The surface this binder covered on its target, a UspA domain-containing protein from a Clostridiales bacterium, took in the edge of a strand, the face of a neighbouring helix and nearby loops. All structures and outcomes here were computed rather than measured.

The target's sequence: MNKILIPIDQSEHSMKSFEYADQLYEKYQSEITVLNVQKKVYDGDKPADEILKRAEEYFNRREIPVVLRAEKTNDIAEKILEISEKDGFDLIIMTSHGMNAGKRLRLGSVTNKVVYHVKTPILVVK

The starting minibinder, 63 residues long: MVEEEIEFIWPPREGKDKPQRIRLYVEGGNPYLEPDSPDVDPDFIPRAIRLMRILFKLRRERR

The binder's first strand paired with the backbone of target I122 and V124, while its helix lay against target Y20, Q23, L24, K27 and Y28. Each mutant was compared with the best design so far, which I'll call the reference.

Introduce I to N at position 54 and L to N at position 55, and what you got was a decline in predicted binding. These binder helix residues had covered target Y20, Q23, L24, K27 and Y28. Afterwards N54 only grazed Q23, N55 met Y20 and hydrogen-bonded to target E19, and the pose shifted. Small polar amides probably made a poor cover for this largely nonpolar patch.

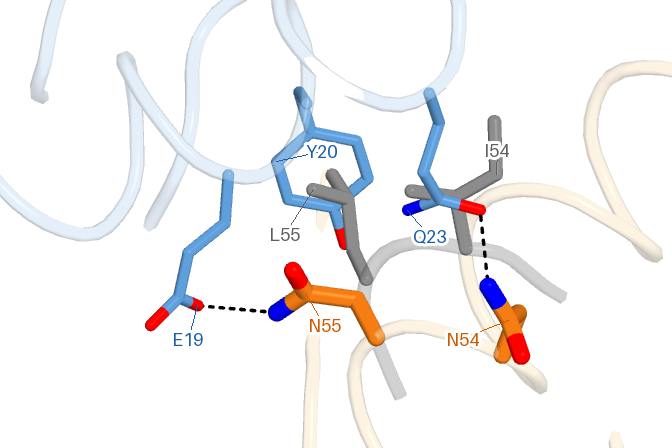
I to N at position 54 and L to N at position 55, with old side chains (gray) overlaid on the new pose (orange) near target E19, Y20 and Q23 (blue). In every panel, a dashed line is a polar contact in that particular model; a bond that most other predictions lack is treated as absent in the text.

With D to L at position 36, predicted affinity seemed about the same as the reference's. Neither side chain in this binder loop kept a steady hold on the target.

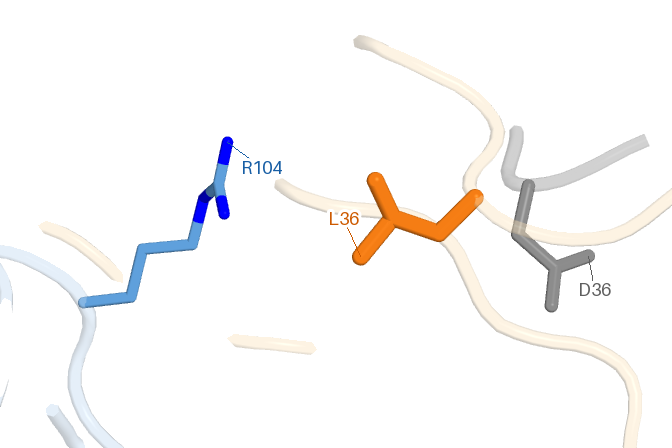
D to L at position 36, with target R104.

The next mutant had I to V at position 6 and E to Q at position 7; modelled binding was essentially preserved. On the binder's first strand, V6 kept target Y20 and L123 and added V125. Q7 kept the backbone bond to target V124 and added contact with L105. Extra contacts did not guarantee a gain.

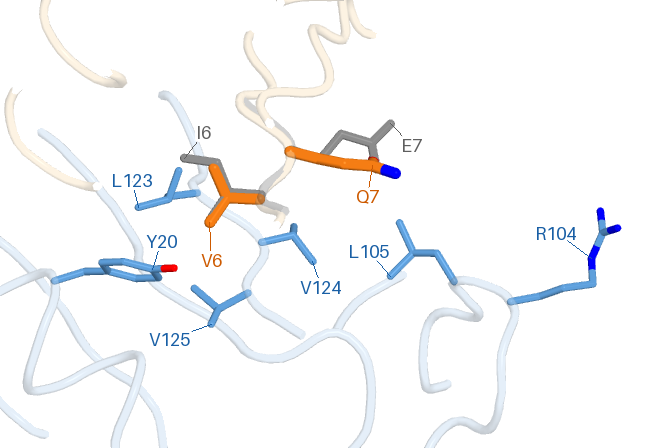
I to V at position 6 and E to Q at position 7, with target Y20, L105 and L123 to V125.

E to M at position 5, with E to D at position 7, rendered the binder hardly more or less sticky in the prediction. Both new strand residues engaged target K126, M5 by a backbone bond and D7 by a salt bridge. But binder R23 now sat near that lysine too, and repulsion may have offset the benefit.

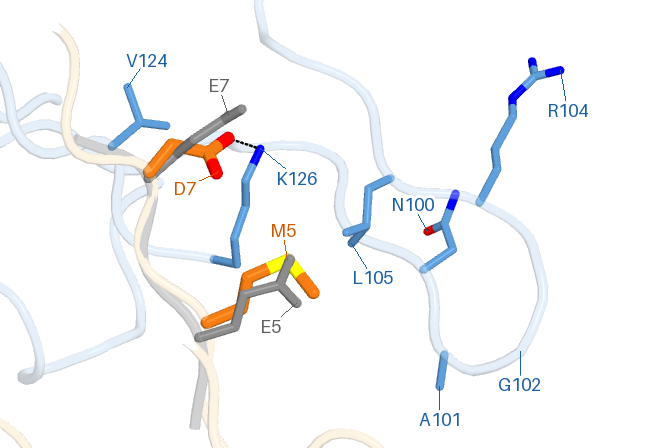
E to M at position 5 and E to D at position 7, with target R104, L105, V124 and K126.

For I to Y at position 54, the computed verdict was strongly destabilizing for binding. The tyrosine still touched target Q23 and K27, and hydrogen-bonded to the Q23 backbone, but it lost L24 and Y28. Presumably the ring was too bulky to settle where isoleucine had.

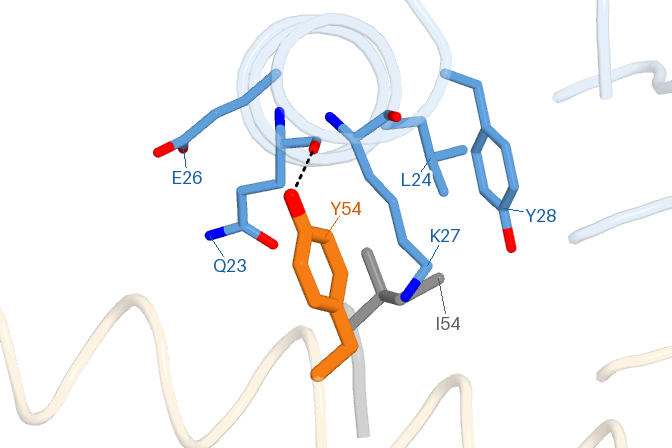
I to Y at position 54, with target Q23, L24, K27 and Y28.

Now take I to V at position 6, E to Q at position 7, W to A at position 10 and D to L at position 36. What they did to predicted binding was strengthen it, and this became the reference. Binder V6 added target V125, while A10 gave up tryptophan's contact with target P121. Target K103 gained a hydrogen bond from binder Q7 to its backbone, and packing from binder L36 and R23. The other mutations had been neutral without A10, so removing the ring may have let the binder settle toward that loop, but A10 was never tested alone.

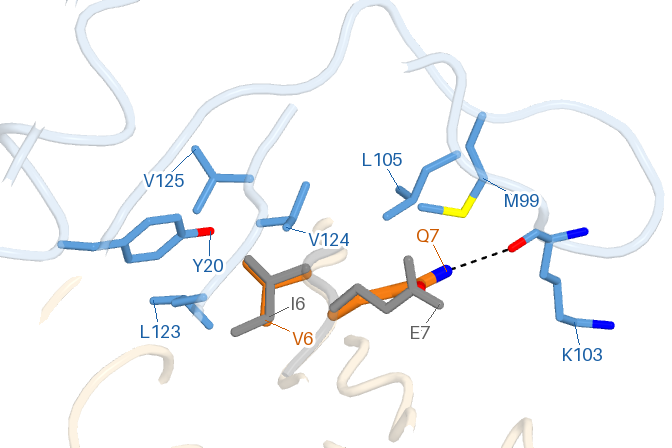
I to V at position 6 and E to Q at position 7, with target Y20, K103, L105 and L123 to V125.

Introduce R to W at position 21, and you got an improvement in predicted binding, which was carried forward. On the binder's second strand, arginine had only brushed target L105 and V115. Tryptophan lay against target R104 and L107, and binder Q7 gained a bond to the target's L105 backbone. A broad, uncharged ring plausibly suited this loop of leucines and positive charges better.

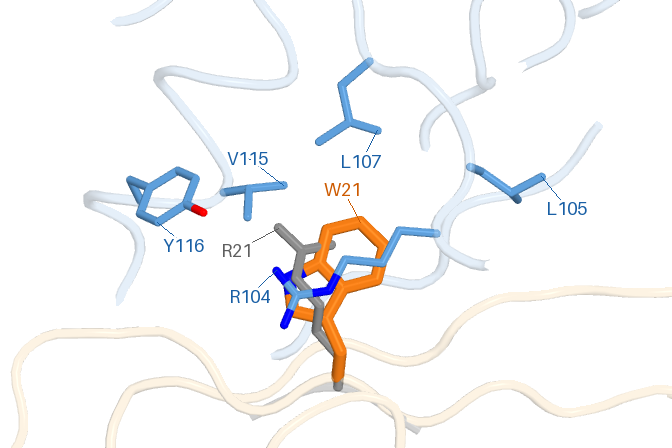
R to W at position 21, with target R104, L105, L107, V115 and Y116.

With K to E at position 18 and I to V at position 54, computed affinity appeared level with the reference's, and neither was kept. Binder E18 formed a salt bridge from its loop to target R104, where lysine had had no lasting partner. V54 touched the same target helix residues as isoleucine. The contacts don't explain why the bridge brought no gain.

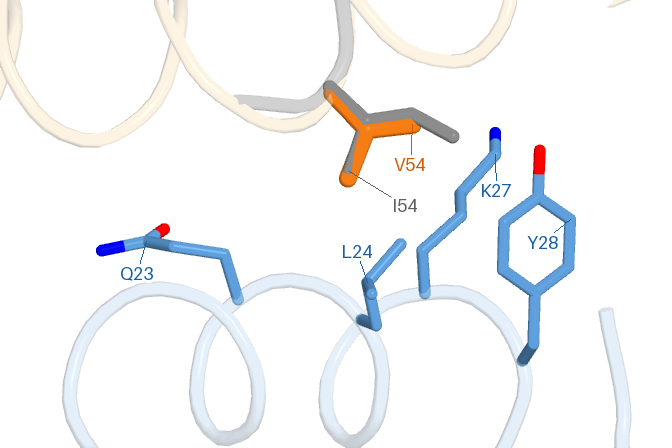
I to V at position 54, with target Q23, L24, K27 and Y28.

Then came F to D at position 8 and E to D at position 34; predicted binding was greatly diminished. The binder could no longer be placed reliably on the target. Its F8 had rested on target P121, and E34, on its third strand, had formed a salt bridge with target K103. A charge at a nonpolar contact could have hurt, as could a shorter reach to the lysine, but we can't separate them.

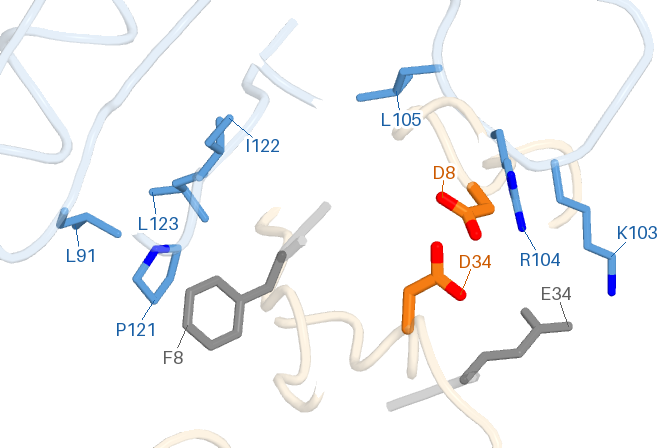
F to D at position 8 and E to D at position 34, overlaid on the earlier pose, with target K103, P121 and L123.

Q to A at position 7, with L to I at position 51, left the binder less sticky in the model. A7 kept the backbone pairing with target V124 but lost glutamine's bonds to the K103 and L105 backbones. Binder W21 and L36 also let go of target R104. In the binder's helix, I51 met target M1, where leucine had skimmed L24 and L123. A loosened hold on the loop seemed the likelier cause, though neither mutation was isolated.

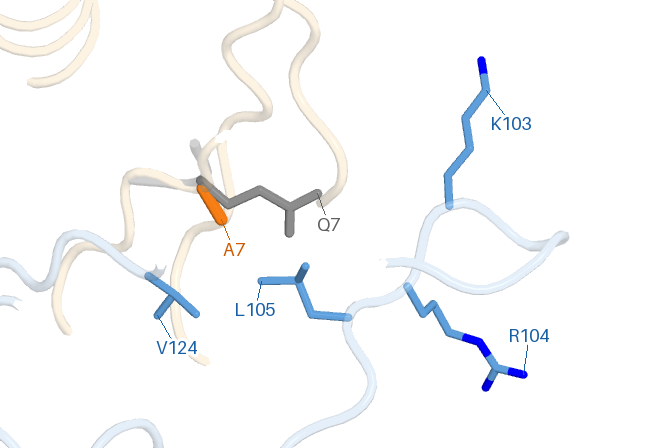
Q to A at position 7, with target K103, R104, L105 and V124.

For R to E at position 50, the verdict was roughly neutral for predicted binding. The glutamate, on the binder's helix, hydrogen-bonded to target Y28, which arginine had scarcely reached. Such a bond may do little more than replace one with water.

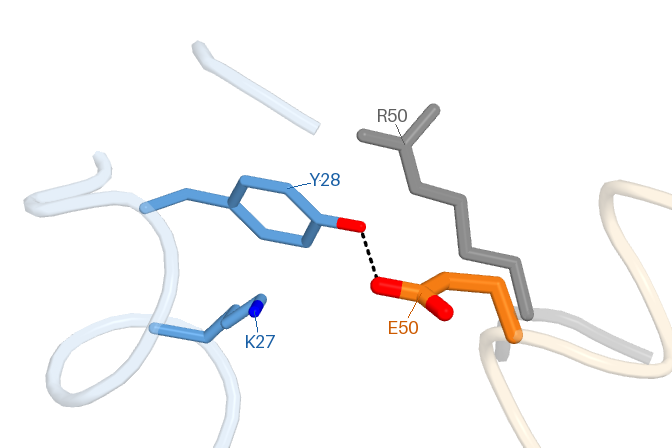
R to E at position 50, with target K27 and Y28.

What K to E at position 18 and D to S at position 41 did to modelled binding was strengthen it, and both entered the reference. Binder E18 again bridged to target R104, and target V115 traded binder P19 for W21. Loop position 41 made no lasting contact before or after. The charge pairing is a tempting explanation, but it had appeared earlier without a gain, so the credit belongs to the pair.

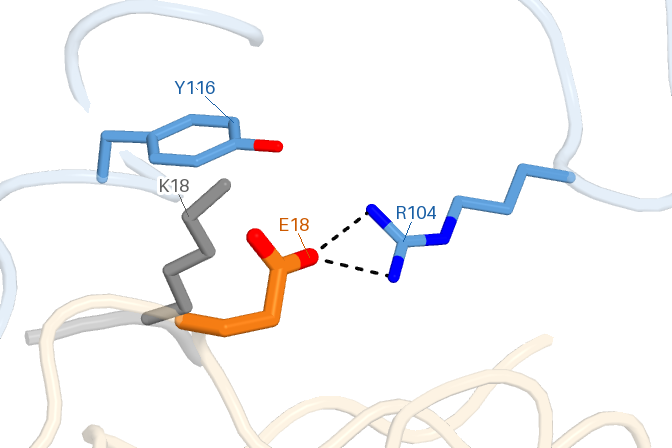
K to E at position 18, with target R104 and Y116.

Introduce R to Q at position 47, and you got no real shift in expected binding. This binder helix arginine had only grazed target P121, so there was probably little to lose when glutamine fell out of contact.

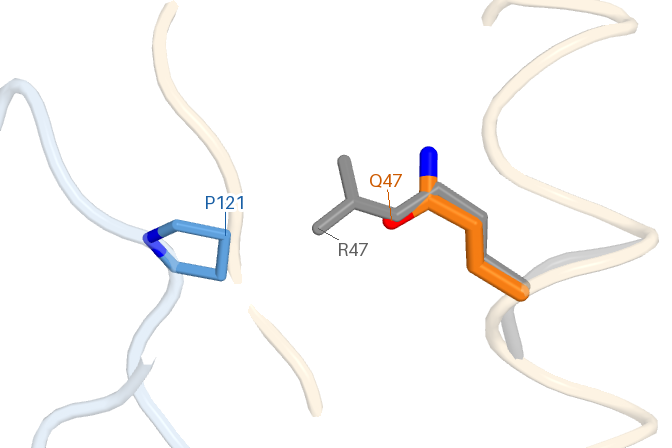
R to Q at position 47, with target P121.

With L to Q at position 36, predicted affinity was lower than the reference's. The glutamine kept contact with target K103 and a backbone hydrogen bond with R104, but stopped packing against that arginine. Binder Q7 also lost its bonds to the target loop. Leucine had made no difference in the starting design, so its value apparently depended on its neighbours, perhaps through holding this loop within reach of Q7.

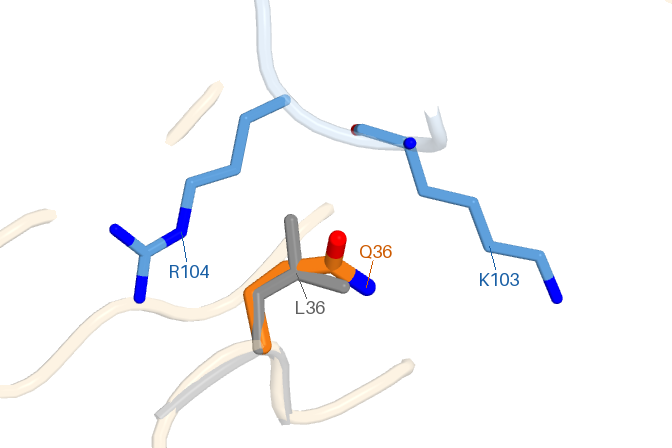
L to Q at position 36, with target K103 and R104.

Another mutant carried N to K at position 30 and R to E at position 50; computed binding was about preserved. Position 30, on the binder's third strand, had no regular target partner either way, and E50 gained only glancing contact with target K27 and Y28.

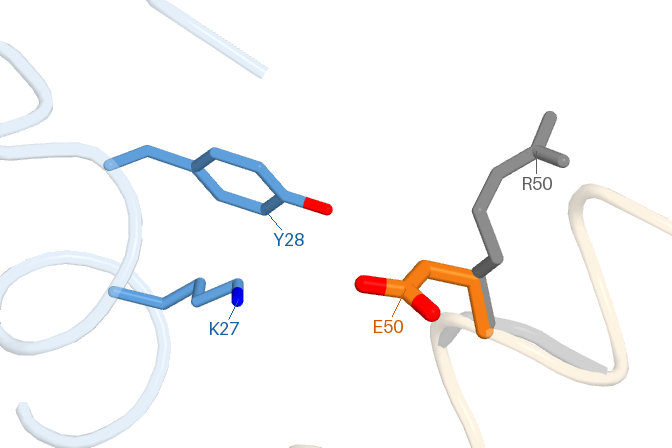
R to E at position 50, beside target K27 and Y28.

I to V at position 54, on its own, made the binder neither noticeably more nor less sticky in the prediction. Valine still covered target Q23, L24, K27 and Y28, suggesting that a slightly smaller branched side chain could do the same job. The reference kept isoleucine.

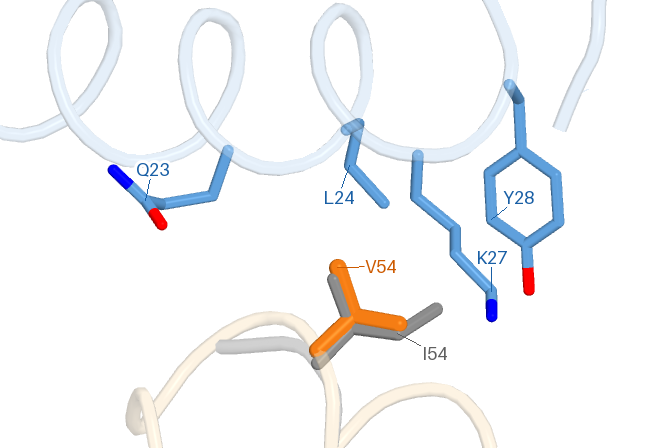
I to V at position 54, against target Q23, L24, K27 and Y28.

The best design overall therefore carried V6, Q7, A10, E18, W21, L36 and S41. It was predicted to bind far better than the start, with a confidently modelled interface.

Its sequence: MVEEEVQFIAPPREGKDEPQWIRLYVEGGNPYLEPLSPDVSPDFIPRAIRLMRILFKLRRERR

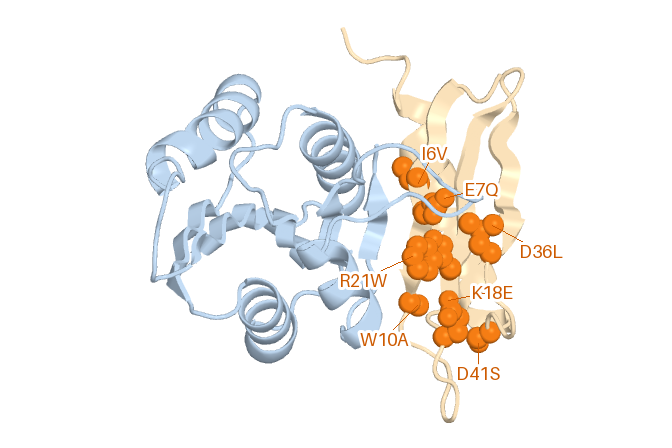
The whole final complex, with the target pale blue, the binder pale orange and side chains that differ from the start as orange spheres.

So what did this target want? The predictions favored a binder strand paired through positions 7 and 9 with target V124 and I122, with a branched nonpolar residue at 6 and phenylalanine retained at 8. Against the target's helix, they favored isoleucine or valine at binder position 54 and leucine at 55. Around the target loop from K103 to L107, they favored glutamine at binder position 7 for backbone hydrogen bonds, tryptophan at 21 and leucine at 36 for packing, and a design with glutamates at 18 and 34 facing the positive charges.

They argued against tyrosine at binder position 54 and glutamine at 36. On the evidence of paired mutations only, they also disfavored asparagines at 54 and 55, aspartates at 8 and 34, and alanine at 7 with isoleucine at 51.